The target is the archaeal DNA-directed RNA polymerase subunit Rpo11.

Target sequence: MELNIIKEEKDMLQVELVGETHTLANILKEELYEDPKVKGAAYVKEDSLTSNPRIVIRTSGKKPMTALKDAAKRIQKQTDDFVSKFERAN

Starting binder sequence: QSFAELLREFRRLFGGDPDDPDDGGIFGYDDPDDLSDAEIAAAVERSYEVAIRISPELAEFVKDLARILYNLLGLDAEAEAFFRKYS

The predicted pose of the binder on its target:
């Protein structure tokens, strides 16, 4: 399972999430929208049967790759918070 | 119910009220710059060890997130150790 860079420009990045579900790709897209320097985040699936999910990220004021890294770190923190609270409540 | 739906519901219920400035649970941008690579790798492993006790779906999500995160951060050795241990 890998992250492939499909296209990279100064303010735009398209990545492919090899072997990933729509679930994780959608969560990454939603978290990217929280970054004020992200001007667009789109989840794209090219074909219904065979394609991996793709995310297109547009930024201003930080590199798109940095925004993606920051979003992934925030999701990891949220996941840790969730599992910790779930474990404590049970 | 999938983990994505549970996480969205968690964020909605416990993320605070954006119309209430005293409710600090707003999902605004939080800069993660104070997390070291080692702290991230430890958090990933801890999250996975808890997740396998909760559900297989959550554990799979944590593994998928770990794969992306380790790849993005260039933590090849940590990724290899994690996936060898929890393959």
């Amino acid at each position: 399972m890998e992250l492939n860079i499909i296209k990279e420009e100064k303010d735009m990045l398209q990545v492919e999430l090899v072997g990933e579900t729509h679930t994780l790709a959608n969560i990454l897209k939603e978290e990217l929208y929280e970054d004020p320097k992200v001007k667009g985040a789109a989840y794209v699936k090219e074909d219904s049967l065979t394609s991996n999910p793709r995310i297109v990220i547009r930024t201003s004021g930080k590199k798109p790759m940095t925004a993606l890294k920051d979003a992934a770190k925030r999701i990891q923190k949220q996941t840790d918070d969730f599992v910790s609270k779930f474990e404590r409540a049970n | 119910q999938s983990f994505a739906e549970l996480l969205r519901e968690f964020r909605r219920l416990f993320g605070g009220d954006p119309d209430d400035p005293d409710d600090g649970g707003i999902f605004g941008y939080d800069d993660p710059d104070d997390l070291s690579d080692a702290e991230i790798a430890a958090a990933v492993e801890r999250s996975y060890e808890v997740a396998i006790r909760i559900s297989p779906e959550l554990a799979e999500f944590v593994k998928d997130l770990a794969r992306i995160l380790y790849n993005l951060l260039g933590l090849d050795a940590e990724a290899e150790a994690f996936f060898r241990k929890y393959s």

All structures and binding changes here are computed rather than measured, and reflect how a structure prediction model judges each variant's interface.

## Round 1

With F27L+R46S+L65V, predicted binding is much weaker. Serine cannot maintain the salt bridge from R46, in the binder's second helix, to target D80, and binder A43 loses its backbone hydrogen bond to target Q76. V65 still meets target I75 and Q76, while L27 rests against target Q78. The lost polar bonds may contribute, and the starting design remains the running best.

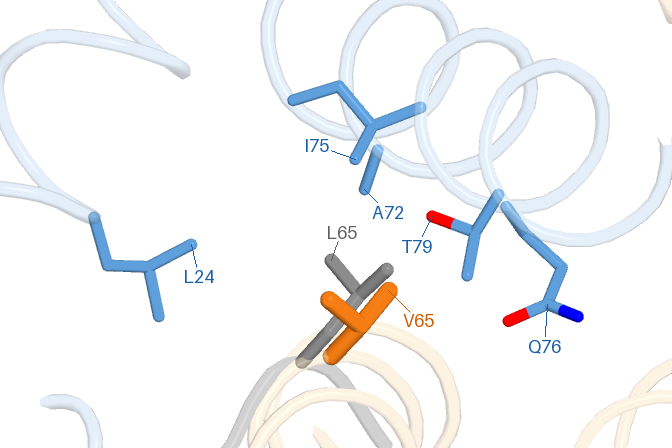
L65V near target I75 and Q76, with the old side chain gray, the new one orange and target residues blue. Dashes in these pictures mark polar contacts in a single prediction; only those that persist from model to model count as bonds in the text.

## Round 2

R11K+S47A+L58Y is expected to reduce affinity sharply, and the model cannot place the binder reliably. In the running best, R11 pairs with target E31, S47 hydrogen-bonds to target Q76 and D80, and L58 lies against target F82. Lysine keeps the charge with less reach, alanine removes the hydroxyl, and tyrosine adds bulk, so any of these swaps could be responsible.

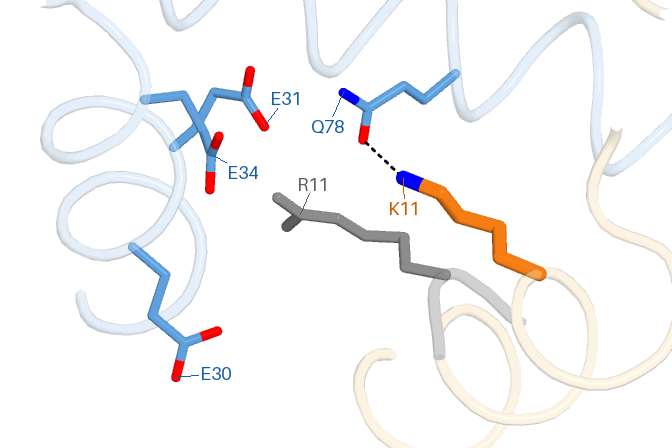
R11K beside target E30, E31, E34 and Q78.

## Round 3

V44A+V50T+R67Y is predicted to be harmless, but offers no gain and is not kept. Each new side chain retains its predecessor's partners: A44 touches target Q76, T50 target V83 and E87, and Y67 target M1. Threonine is shaped much like valine, which may explain why the second helix accepts it.

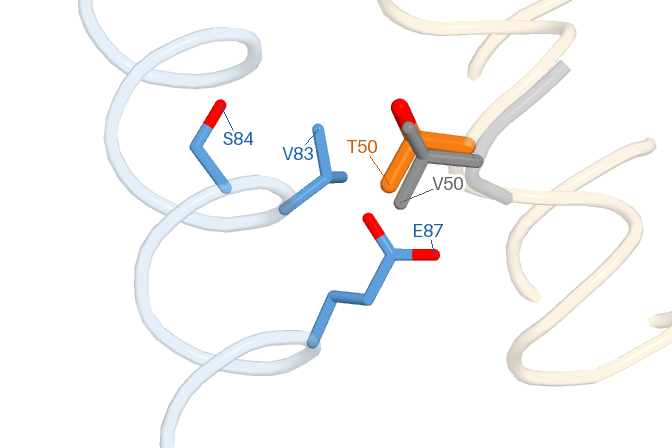
V50T next to target V83, S84 and E87.

## Round 4

A4I+L7K+R8M leaves predicted binding about the same, so the running best stands. These first-helix positions give up their packing on target T23 and I27 and the salt bridge to target E30. Although binder A43 gains contact with target D80, the small net effect suggests that these early first-helix contacts are dispensable.

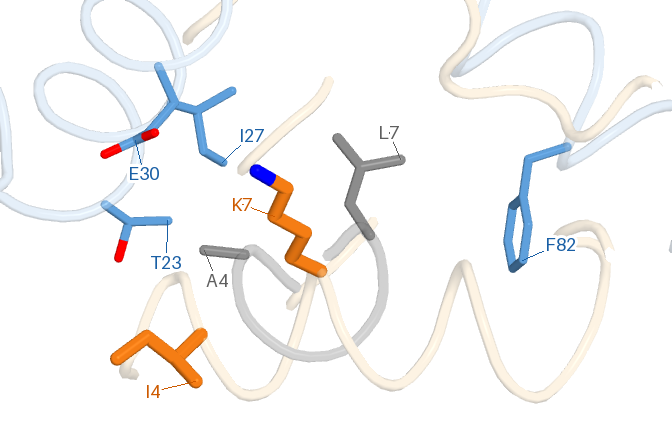
L7K and A4I with target T23, I27, E30 and F82.

## Round 5

R11H+L65N+L72Q is expected to be a far weaker binder, with no dependable bound arrangement. Histidine is shorter than arginine and mostly uncharged, a poor match for target E31. In the third helix, amides replace leucines that covered target I75 and target L3 and L68, probably leaving those nonpolar side chains without suitable partners.

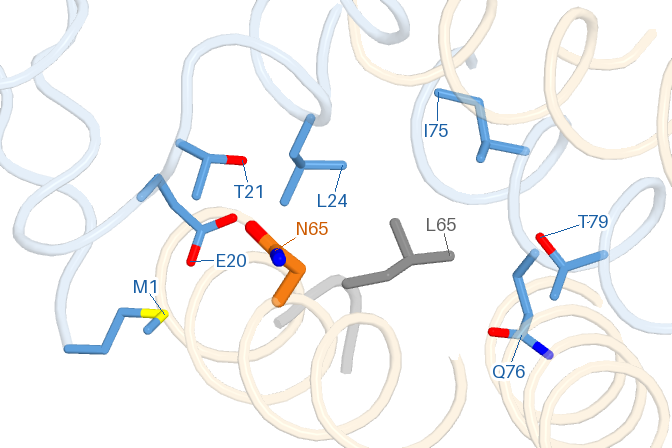
L65N laid onto the earlier design's pose, near target L24, I75, Q76 and T79.

## Round 6

L58K+D64E+L73I is predicted to be very harmful, and the binder's position becomes uncertain. Lysine puts a charge where leucine met the ring of target F82. Glutamate lengthens an acid already close to target E20, and isoleucine reshapes the contact with target K73. Both changes involving charge look unfavorable, though their effects cannot be separated.

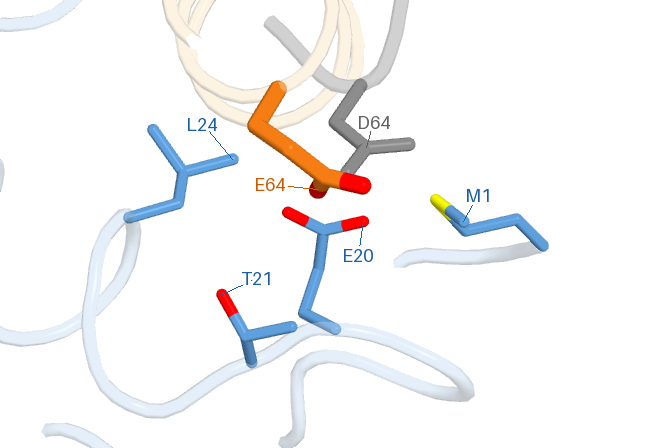
D64E laid onto the earlier design's pose, near target M1, E20, T21 and L24.

## Round 7

Predicted binding is weaker for L6D+Y29F+F61Y. In the binder's loop, F29 keeps the packing on target D35, P36 and R74, but lacks the hydroxyl that bonded to target K62. Y61 stays against target L24 and I27 while trading I75 for T79, and D6 loses a marginal contact with target F82. The hydroxyl added at 61 may sit poorly on this nonpolar patch.

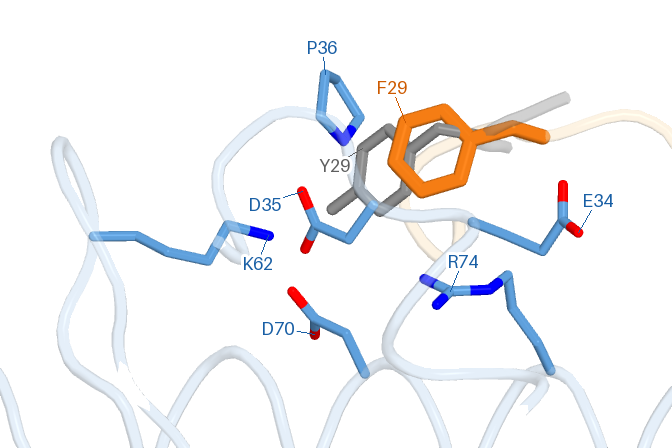
Y29F among target E34, D35, P36, K62 and R74.

## Round 8

I54V+F61K+L72Y is expected to reduce affinity greatly, and no convincing complex emerges. F61 had covered target L24, I27 and I75, where a charged lysine would be costly to bury. Valine also shortens the side chain facing target V83 and F86, while tyrosine may crowd the leucine's place beside target L3 and L68.

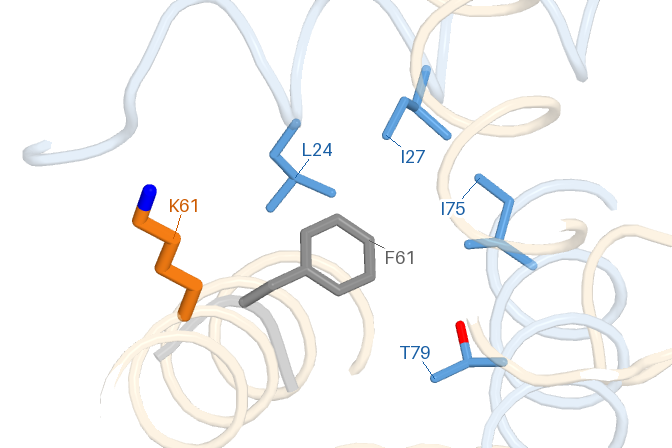
F61K laid onto the earlier design's pose, facing target L24, I27, I75 and T79.

## Round 9

For Y29E+P32Y+F61Q, predicted binding is again much weaker. Q61 only grazes target T23, abandoning the hydrophobic patch, and E29 holds none of the tyrosine's contacts. Y32 reaches target K73 and K77, and binder R11 gains a salt bridge to target E34, but these additions apparently cannot make up for the lost aromatic packing.

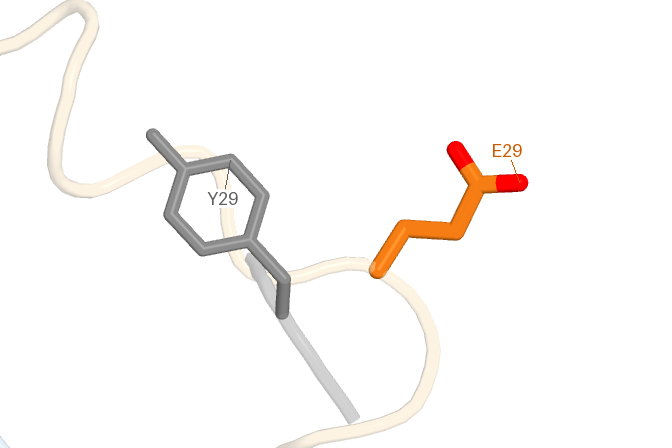
Y29E with the old binder laid onto the new pose and no target residue close enough to be drawn.

## Round 10

F10H+L65S+I68S is predicted to be severely harmful, leaving the binding mode unresolved. Histidine makes the ring facing target F82 more polar. The serines strip third-helix bulk from beside target I75 and Q76 and target L17 and L24, which probably leaves gaps in the hydrophobic packing.

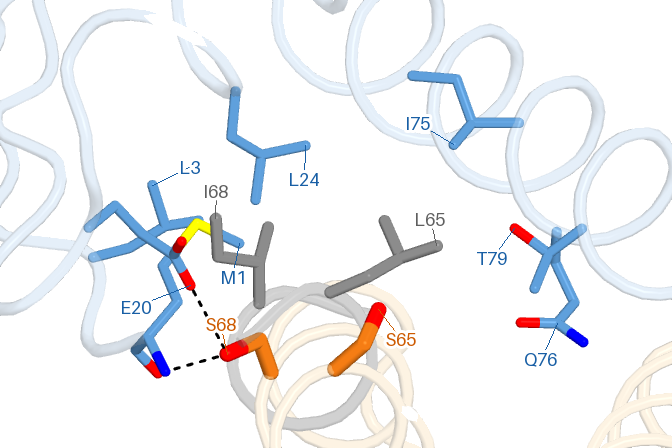
I68S and L65S near target L3, L24, I75 and Q76.

## Round 11

F27Y+Y29L+L72M is expected to be a weaker binder. M72 keeps the leucine's partners and adds target M65 and a backbone hydrogen bond to target K69. Y27 hydrogen-bonds to target E31, but binder R11 loses its salt bridge to that residue, and L29 makes no lasting contact. These losses appear to outweigh the gains.

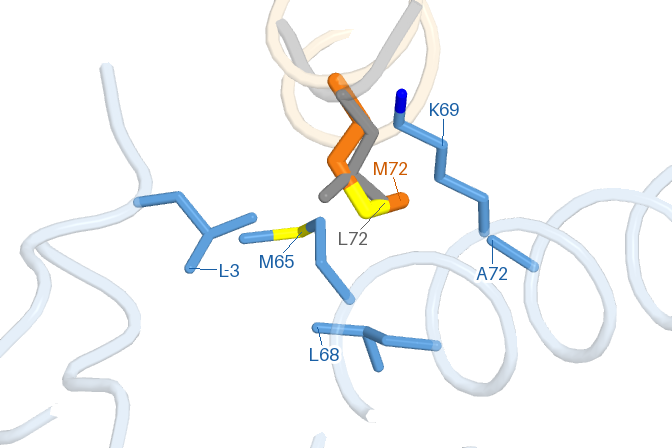
L72M among target L3, M65, L68, K69 and A72.

## Round 12

Predicted binding is far weaker with F27Y+L35Q+L69R, and the model finds no trustworthy placement. The loop positions 27 and 35 had little or no contact with the target, whereas L69 lay against target A72, K73 and Q76. Arginine there brings a bulky positive group near a lysine, a plausible but unisolated cause.

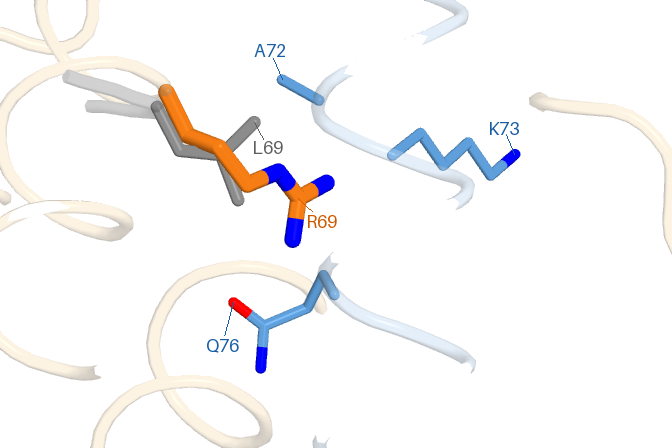
L69R beside target A72, K73 and Q76.

## Round 13

L6M+I40F+I54T is predicted to be harmful. F40 extends its packing from target K73 to Q76, and M6 makes no persistent contact. The smaller, more polar T54 retains target F86 but loses V83, while binder F61 slips off target L24. Thinner coverage of these nonpolar residues may explain the decline.

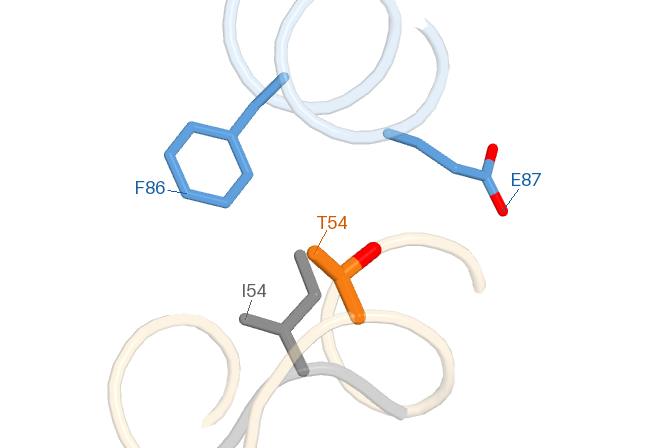
I54T near target F86 and E87, with the old binder laid onto the new pose.

## Round 14

R11Y+Y29K+V50Y is expected to reduce affinity substantially, with no reliable complex to inspect. Tyrosine at 11 cannot form the salt bridge to target E31, lysine at 29 replaces a ring with a positive charge near target K62 and R74, and tyrosine at 50 may be too large beside target V83. The starting design is still the running best.

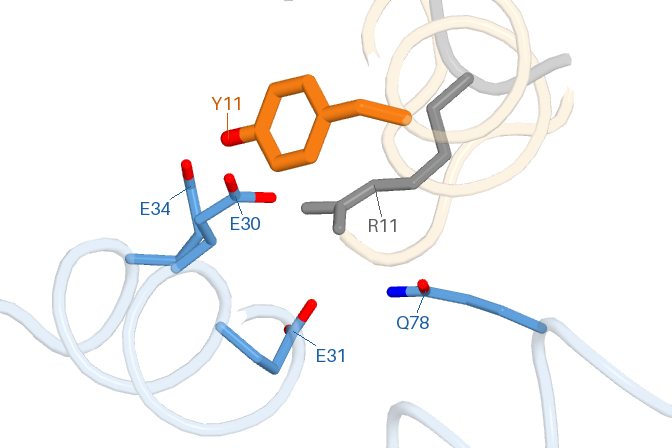
R11Y laid onto the earlier design's pose, near target E30, E31, E34 and Q78.

## Round 15

With F10Y+I68L+N71Q, predicted binding is stronger, and this variant becomes the running best. Y10 keeps a ring against target F82 and also reaches target D81 and K85, polar neighbors suited to its hydroxyl. L68 moves from target L17, E20 and L24 to M1 and L3, and the longer Q71 hydrogen-bonds to the backbone of target L3.

Binder D64 also leaves the like-charged target E20 and bonds to target T21. Any of these changes may help, and all three swaps are carried forward.

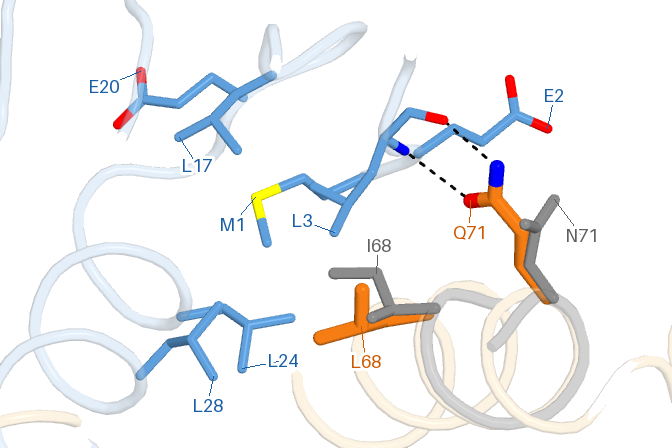
I68L and N71Q near target M1, E2, L3, E20 and L24.

## Round 16

I26G+F27P+V44I is predicted to be harmless, and the running best is unchanged. The loop swaps remove packing on target D81 and Q78, suggesting that those contacts add little. I44 meets target Q76 just as valine and alanine did, so this position seems tolerant of size.

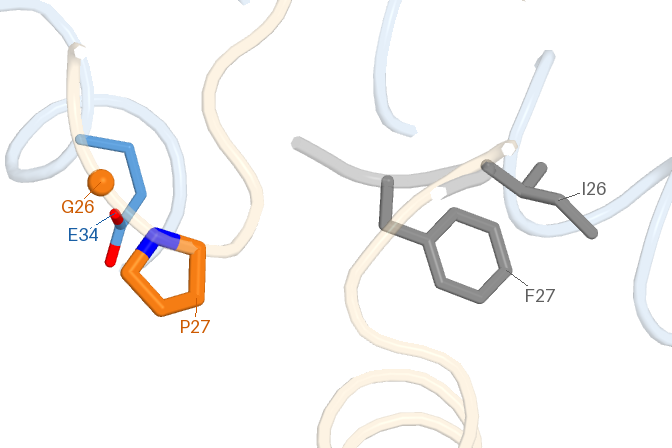
F27P and I26G near target E34, with the old binder laid onto the new pose.

## Round 17

A4L+D19N+A43M is expected to enhance affinity and becomes the running best. L4 turns a marginal contact with target T23 into steady packing. Where alanine offered a backbone hydrogen bond to target Q76, the long, flexible M43 lies across target Q76, K77 and D80. Like the aspartate before it, N19 makes no stable contact. The added packing is a likely explanation, although no swap is tested alone.

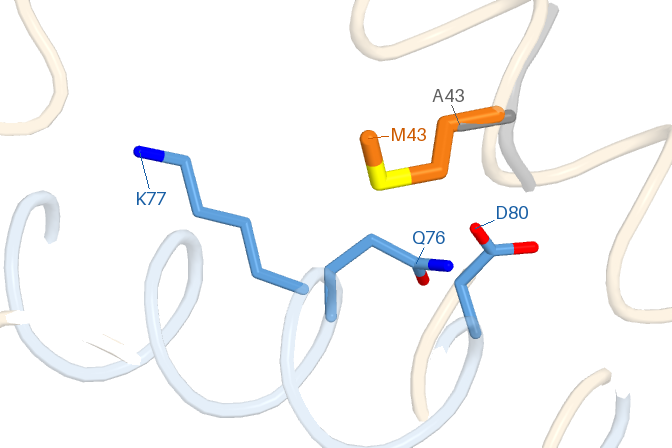
A43M against target Q76, K77 and D80.

## Round 18

L4Y+I54E+L72I is expected to be a weaker binder than the running best and is not kept. Y4 adds contact with target I27, and I72 with target L28 and A72. E54, however, loses target V83 as threonine did, and places a charge beside target F86 and near E87. That mismatch may outweigh the broader packing.

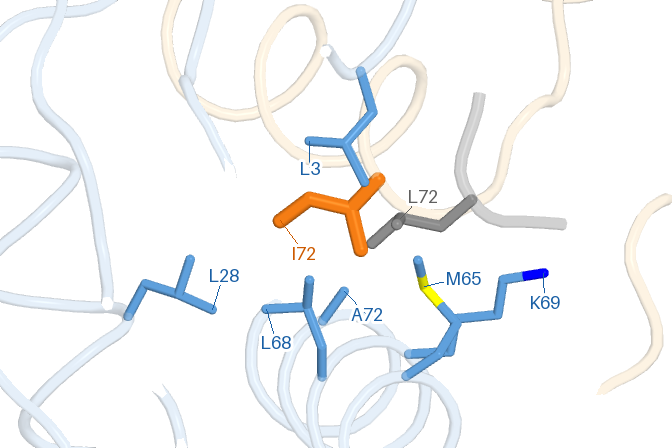
L72I among target L3, L28, L68, K69 and A72.

## What the target favors

The best design overall comes from round 17 and carries A4L+F10Y+D19N+A43M+I68L+N71Q relative to the start.

Final binder sequence: QSFLELLREYRRLFGGDPNDPDDGGIFGYDDPDDLSDAEIAAMVERSYEVAIRISPELAEFVKDLARLLYQLLGLDAEAEAFFRKYS

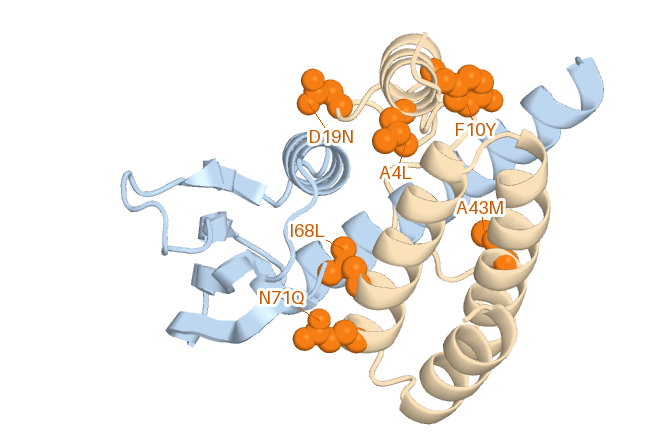
The whole final complex, with the target pale blue, the binder pale orange and side chains that differ from the start as orange spheres.

The predictions favor a hydrophobic center, though the grouped swaps make each position's role an inference. On the binder, this means phenylalanine at 61 over target L24 and I27, leucines at 65, 69 and 72 along the target stretch from L68 to Q76, and I54 and L58 against target V83 and F86. Every variant altering these positions has weaker predicted binding, even those with conservative swaps.

Around that center, the predictions favor arginine at 11 for target E30 and E31, and tyrosine at 29 near target E34. They also support keeping binder R46 and S47 opposite target D80. The predicted gains come with tyrosine at 10 by target D81, F82 and K85, leucine at 68 and glutamine at 71 by the target's N-terminus, leucine at 4 on target T23, and methionine at 43 across target Q76, K77 and D80.

Binder positions 7, 8, 26, 44 and 67 appear more forgiving. The changes to avoid are charged or small polar residues on the hydrophobic face, replacement of R11 or Y29, and like charges brought together. Extra contacts elsewhere do not appear to repay those losses in predicted binding.